Mutating a minibinder against a Bacillales glutaredoxin family protein

The starting design is an 86-residue minibinder that sets two helices and a long loop against a glutaredoxin family protein from Bacillales. All structures and outcomes here are computed, with each mutation judged at a predicted interface and nothing measured.

Target sequence: MENKKITVYFSDYCGHCANLKAWLTKKGVPFKAINTENPEVTKELKKRGVTAVPFTIIEDELTGEKDEIIGFNQKKFENICF

Starting design: SSEEEESLSSKELMELMKKKAEAAGVSVKELKEIATTEEERDVAIAMDNFFNGPGATPNGAVPLPPKETLLRAWKKFKPYIEAKAQ

Structure prediction before any mutation:
């Protein structure tokens, strides 16, 4: 947990995004939130083949390993982050 | 006007669609029924999530239609909503 860098791509009209951000906050998990309202962000996500939100990148800062999660599934986040 | 709608952000457009659908008594279920393309269905799903909050979905995700996709779907949904508002 302490060596994970978490980035969440979200939109303001996404209820699952709000739930994910609230859940991470409740767990005391720091994260960077990137709003997809910026067209450059949406273009980058499309280039990655990501067409749904929330989209989360979890980087292990010690190993450089990255996990990518589309959607909010609490069990999946717990398995990676805890 | 359609020109003013084209200048709105994606969020502002979604808010406009919600306001107009609610004023006309048009449900997202009705919009899903008239959606005939994948783009239109994705927009209707995104509207459902925005209007009604997160539902039970297999992966907890919502389509992220680009603004141009929102505008194209709106061209189909807007006349239906306006007809119901009469």
């Amino acid at each position: 947990m302490e060596n994970k860098k978490i980035t969440v791509y979200f939109s303001d009209y996404c209820g699952h995004c709000a739930n994910l951000k609230a859940w991470l906050t409740k767990k005391g998990v720091p994260f960077k939130a990137i709003n997809t309202e910026n067209p450059e962000v949406t273009k980058e996500l499309k280039k990655r083949g990501v067409t749904a939100v929330p989209f989360t990148i979890i980087e292990d800062e010690l190993t450089g390993e990255k996990d990518e999660i589309i959607g909010f599934n609490q069990k999946k986040f717990e398995n990676i982050c805890f | 006007s359609s020109e003013e709608e084209e200048s709105l952000s994606s969020k502002e457009l979604m808010e406009l669609m919600k306001k107009k659908a609610e004023a006309a008594g048009v449900s997202v279920k009705e919009l899903k029924e008239i959606a005939t393309t994948e783009e239109e269905r994705d927009v209707a799903i995104a509207m459902d999530n925005f209007f009604n909050g997160p539902g039970a979905t297999p992966n907890g995700a919502v389509p992220l239609p680009p603004k141009e996709t929102l505008l194209r779907a709106w061209k189909k949904f807007k006349p239906y909503i306006e007809a119901k508002a009469q």

From the binder's second helix, K11 rests on target D12 and M14 on target Y13. From the fourth, F50 also meets Y13, while N49 hydrogen-bonds to the backbone of target G15. In the binder's loop, P54 lies against target G15 and H16, and T57 hydrogen-bonds to that histidine. The loop then pairs backbone to backbone with the target: N59 and G60 with target F72, V62 with target V53, and L64 with target T51. The V62 side chain covers target C14 and H16, and that of L64 meets target T36 and V53. Mutations are always in the binder, and each mutant is made from the baseline, the best design so far.

N49L+L64M comes out far behind the start in the prediction. Leucine cannot make a side-chain hydrogen bond to target G15, and methionine changes the shape presented to target T36 and V53. No reliable binding mode emerges, and either mutation could be responsible.

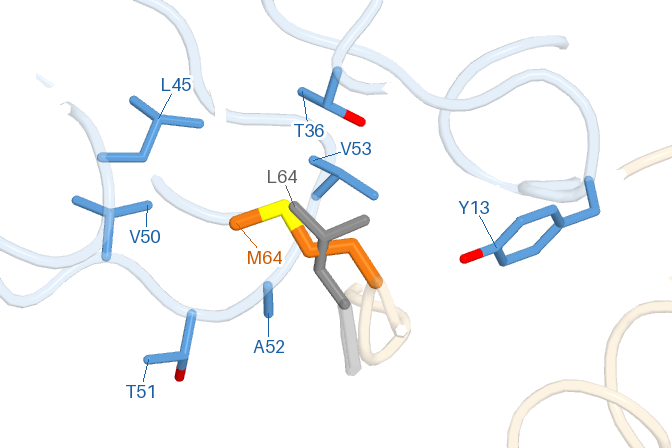
L64M near target T36, T51 and V53, with the old side chain in gray, the new in orange and target residues in blue. Here and below, any dashes link polar atoms that lie close in one sampled model; the text follows the consensus of the predictions, so the two can differ.

N49D is predicted to strengthen binding and becomes the baseline. The hydrogen bond to the backbone of target G15 persists, so the contacts alone do not explain the gain. G15 lies at the start of a helix, where exposed backbone NH groups may welcome a good acceptor such as aspartate.

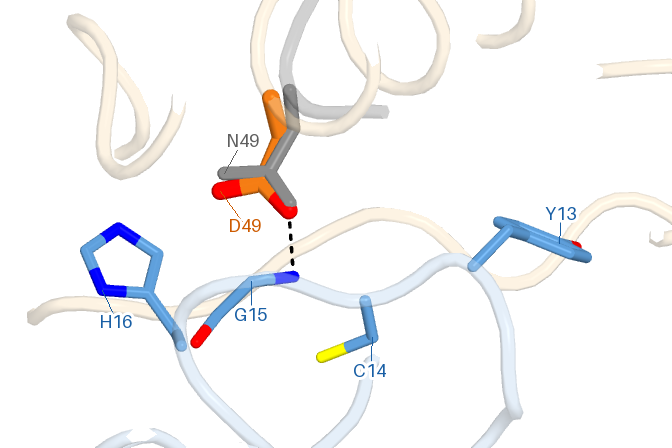
N49D beside target C14, G15 and H16.

With L64S, predicted affinity is far lower, and the binder cannot be placed with confidence. Serine could still offer its backbone to target T51, so the likely loss is leucine's nonpolar bulk against target T36 and V53.

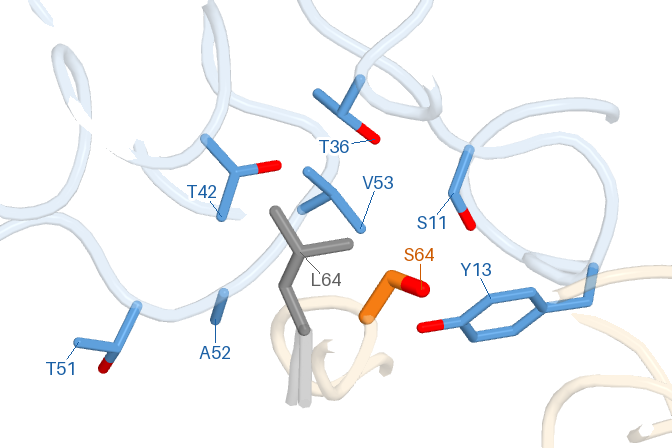
L64S overlaid on the baseline pose, near target T36, T51 and V53.

F50K+P63Y is strongly disfavored by the calculation. It replaces the ring against target Y13 with a charged chain, and puts a bulky tyrosine where proline only grazes target Y13, T51 and A52. Lost packing or a less rigid loop could be the cause, but there is no dependable pose to inspect.

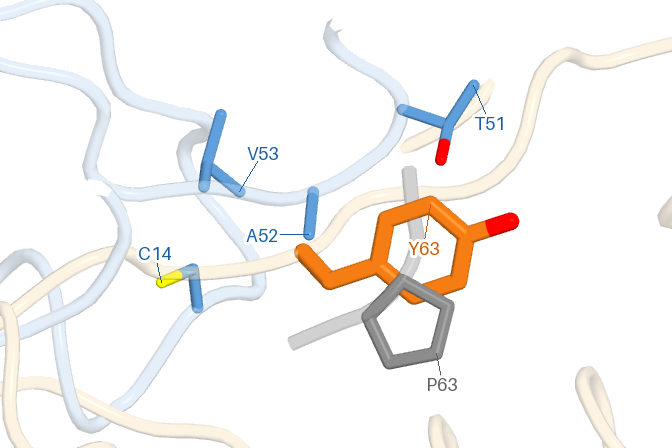
P63Y overlaid on the baseline pose, near target T51, A52 and V53.

A46L+D49Y is predicted to weaken binding greatly. Both fourth-helix positions grow: the alanine that brushes target Y13 and the aspartate bonded to target G15. Crowding is plausible, though the complex is too uncertain to show it.

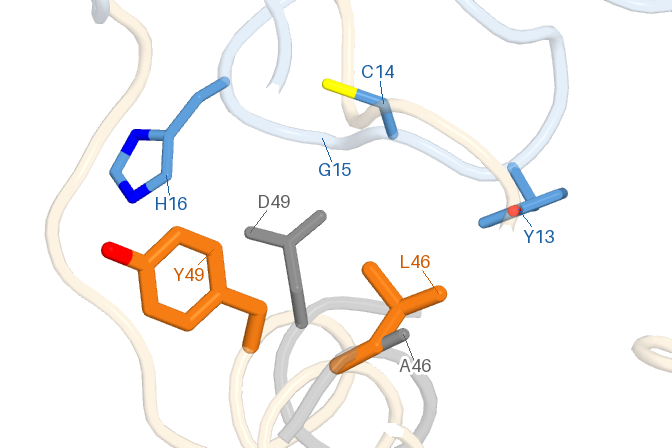
A46L+D49Y overlaid on the baseline pose, beside target Y13 through H16.

F50V comes out behind in the prediction. Valine still contacts target Y13, but presumably offers the tyrosine less surface than a phenyl ring does.

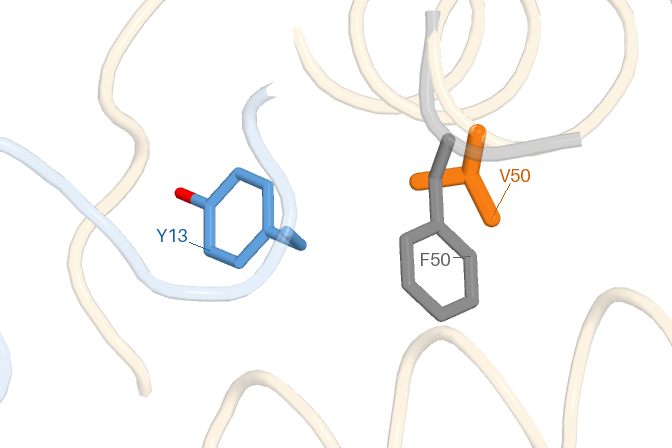
F50V next to target Y13.

For A61T+L64D, predicted affinity is much lower, with no convincing placement of the binder. Threonine enlarges an alanine lying near target H16, A52, V53, I70 and G71, while aspartate brings a charge to leucine's nonpolar contact. Given L64S, the second mutation could be enough.

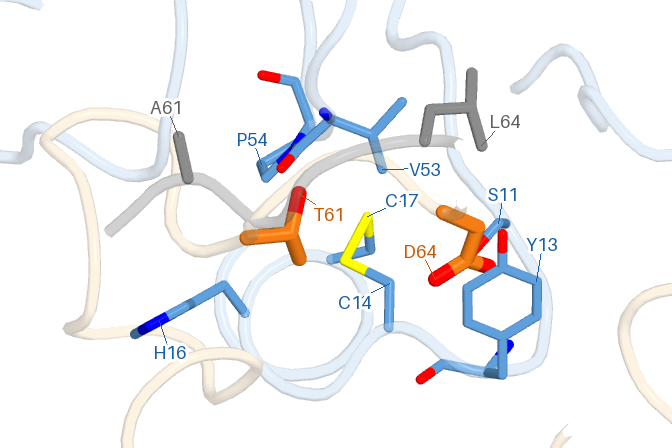
A61T+L64D overlaid on the baseline pose, near target Y13, H16 and V53.

The calculation also heavily disfavors A46G+D49E, leaving its docking unresolved. Glycine removes the methyl near target Y13 and may loosen the helix, and glutamate may be too long to keep the bond to target G15. The two effects cannot be separated.

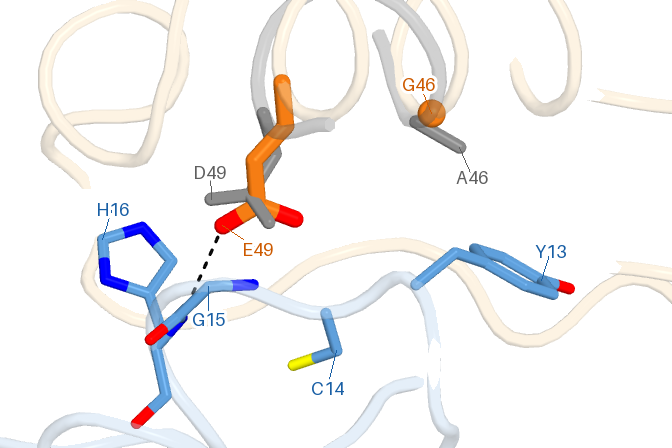
A46G+D49E beside target Y13 through H16.

A61V is predicted to weaken binding sharply. Alanine makes only glancing contact with target H16, A52, V53, I70 and G71, yet with valine no trustworthy pose remains. The loop probably runs too close to the target here to admit a branched side chain.

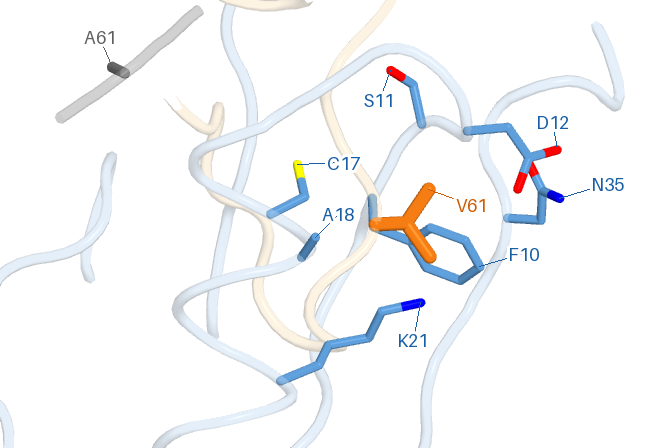
A61V overlaid on the baseline pose, with target S11, D12 and C17.

V62T+P65V comes out far ahead in the prediction and is carried forward. T62 keeps the backbone bond to target V53 and the contact with C14, but no longer leans on target H16. V65 retains proline's backbone hydrogen bond to target Y13 and adds packing against it. Between them, binder L64 trades target V53 for L45, T51 and A52. Removing proline may let the loop settle differently, although neither mutation can be credited alone.

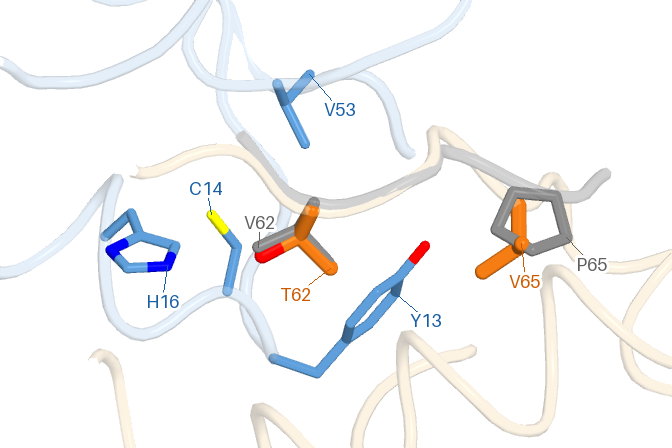
V62T+P65V with target Y13, C14, H16 and V53.

With T62I+K67N, predicted affinity is higher, and both mutations join the baseline. Isoleucine keeps the backbone pairing and extends the side-chain contact from target C14 to Y13 and V53. Binder L64 regains target V53, while V65 stops packing against target Y13 and binder P66 leaves target T42. Position 67, in the fifth helix, only skims target E37 before and after. The larger nonpolar surface at 62 therefore seems the likelier cause, though it is not isolated.

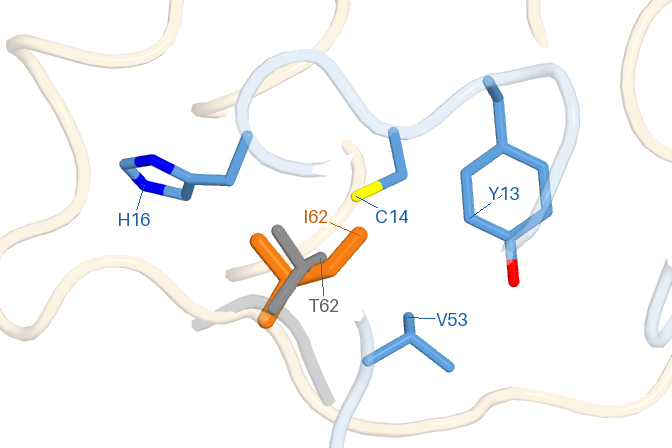
T62I with target Y13, C14, H16 and V53.

A46D+F50V leaves predicted affinity about the same, and the baseline stands. Where alanine hardly reaches target Y13, D46 lies against it and hydrogen-bonds to it, and V50 stays in contact too. However, binder I62 loses its packing with target V53, and V65 its backbone bond to Y13. Aspartate may be offsetting the cost that F50V showed on an earlier baseline.

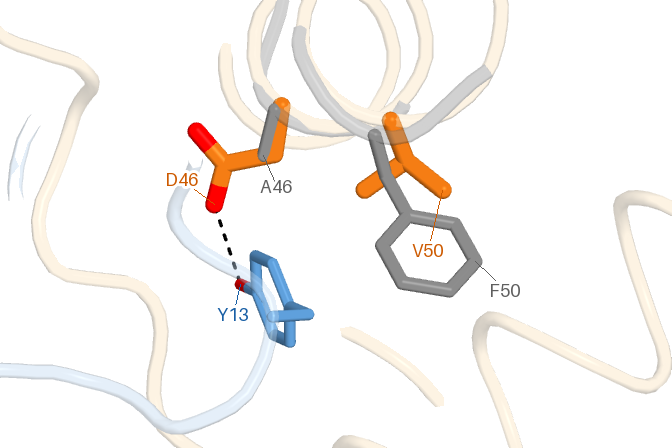
A46D+F50V around target Y13.

D49H comes out roughly level in the prediction and is not kept. Histidine preserves the bond to the target G15 backbone and adds packing with G15 and H16, while binder P54 loses contact with H16. A negative charge thus appears unnecessary at 49, and the extra packing may stand in for whatever aspartate contributes.

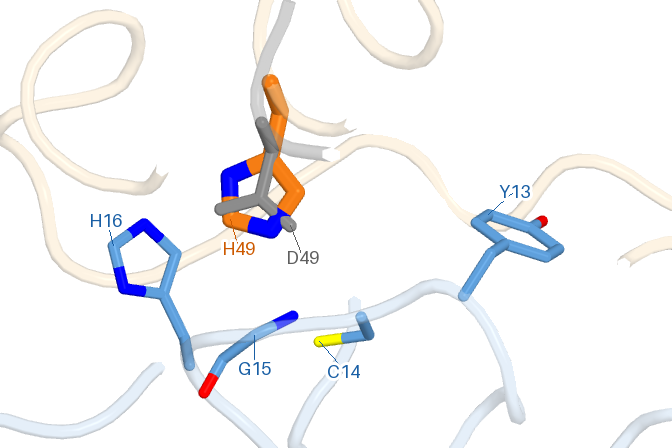
D49H beside target G15 and H16.

L64R is strongly disfavored by the calculation, which finds no credible bound arrangement. In this baseline, leucine nestles among target T36, L45, T51, A52 and V53. A long, charged side chain probably suits that largely nonpolar patch poorly, much as serine does.

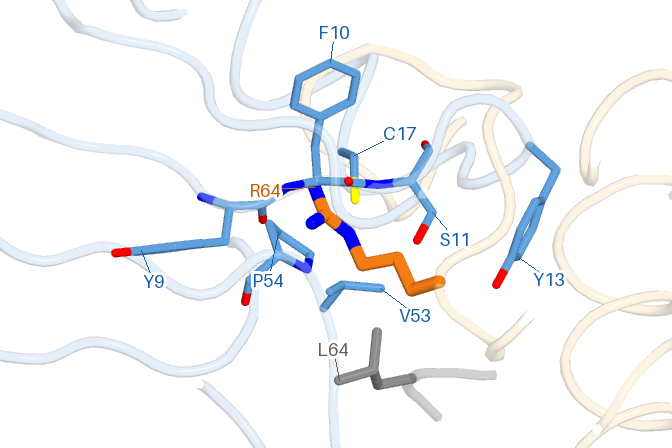
L64R overlaid on the baseline pose, with target Y13, V53 and P54.

T57D+G60N falls far behind in the prediction. Position 57 gives up its hydrogen bond to target H16 and merely brushes target I70, F72 and N73. N60 keeps the backbone bond to F72 and adds packing there, but the whole binder shifts. F50 reaches target A52, and binder S10, which in the baseline touches target Y13 and hydrogen-bonds to target E37, loses both partners. The new contacts apparently do not repay those losses.

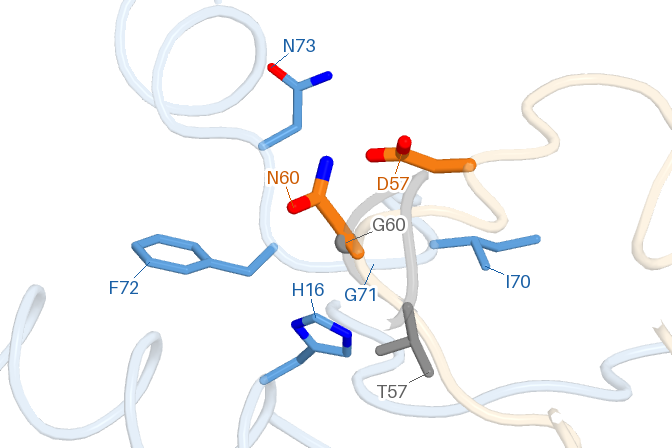
T57D+G60N near target H16, I70, F72 and N73.

I62G is predicted to weaken binding by a wide margin. The backbone bond to target V53 survives, but the packing against target Y13, C14 and V53 goes with the side chain. Binder D49 also loses its bond to target G15, although P66 returns to target T42. This suggests that backbone pairing at 62 needs the support of a side chain.

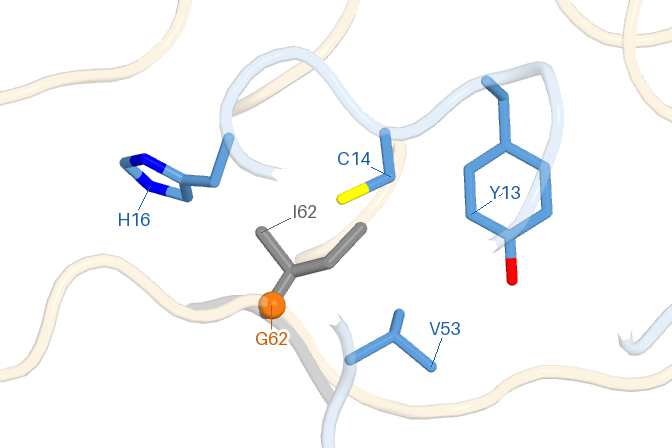
I62G with target Y13, C14, H16 and V53.

For S10T+F50M, predicted affinity is lower. On the second helix, threonine reproduces serine's contacts with target Y13 and E37, whereas M50 scarcely reaches Y13. Binder A46 and P66 pick up target Y13 and T42 respectively, and L64 loses target V53. The missing phenyl ring is the likelier cause, in line with F50V.

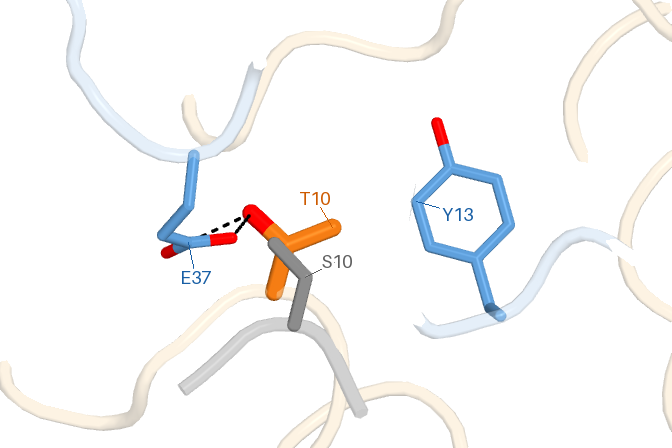
S10T beside target Y13 and E37.

S10F+F50D comes out far behind in the prediction. F10 still meets target Y13 but forfeits the hydrogen bonds to E37, and D50 has no lasting contact with the target. Binder E15 and N52 now engage target Y13, and F51 bonds to target H16, while D49 and P54 lose their hold around G15 and H16. The interface seems to rearrange, and either mutation could drive that.

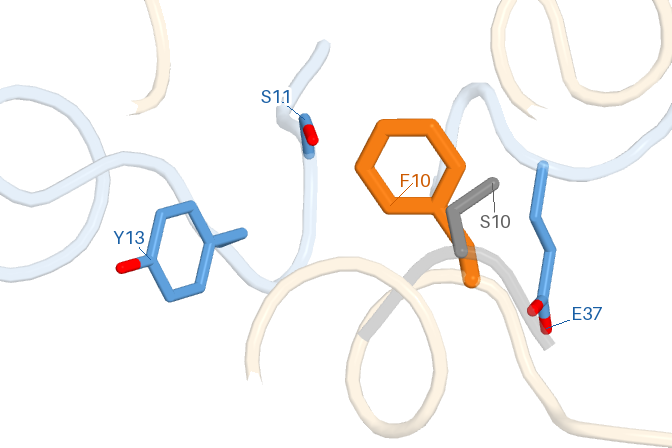
S10F beside target S11, Y13 and E37.

The best design overall is the baseline reached with T62I+K67N. Relative to the start it carries N49D+V62I+P65V+K67N, its interface is confidently modelled, and its predicted affinity is far higher.

Final design: SSEEEESLSSKELMELMKKKAEAAGVSVKELKEIATTEEERDVAIAMDDFFNGPGATPNGAIPLVPNETLLRAWKKFKPYIEAKAQ

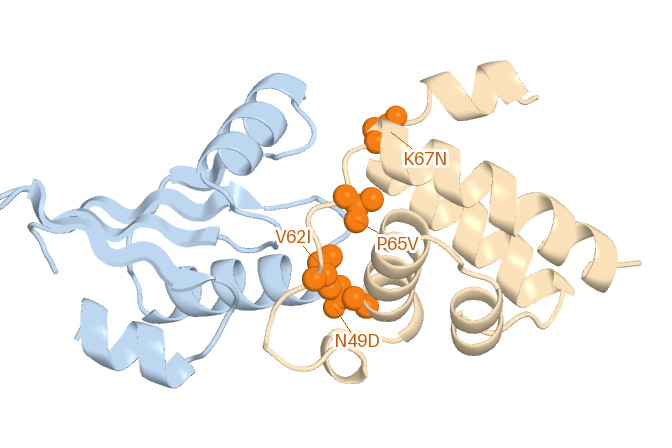
The final complex, with the target in pale blue, the binder in pale orange and side chains that differ from the start as orange spheres.

Against this target, the predictions favor a binder loop whose backbone hydrogen-bonds to target F72, V53, T51 and Y13 through positions 60, 62, 64 and 65. They favor a branched side chain at 62, with isoleucine covering target Y13, C14 and V53, and leucine at 64 in the patch around target L45 and A52. Valine at 65 belongs to the favored loop, though it is never tested alone. On the helices, the preferred arrangement has phenylalanine at 50 against target Y13, aspartate or histidine at 49 bonded to the target G15 backbone, and a small hydroxyl side chain at 10 facing target E37.

The predictions argue against polar or charged residues at binder position 64, stripping the side chain from 62, branching at 61, and giving up the ring at 50 without a compensating contact. They also favor leaving binder T57 and G60 in place, on the evidence of a mutant that changes both.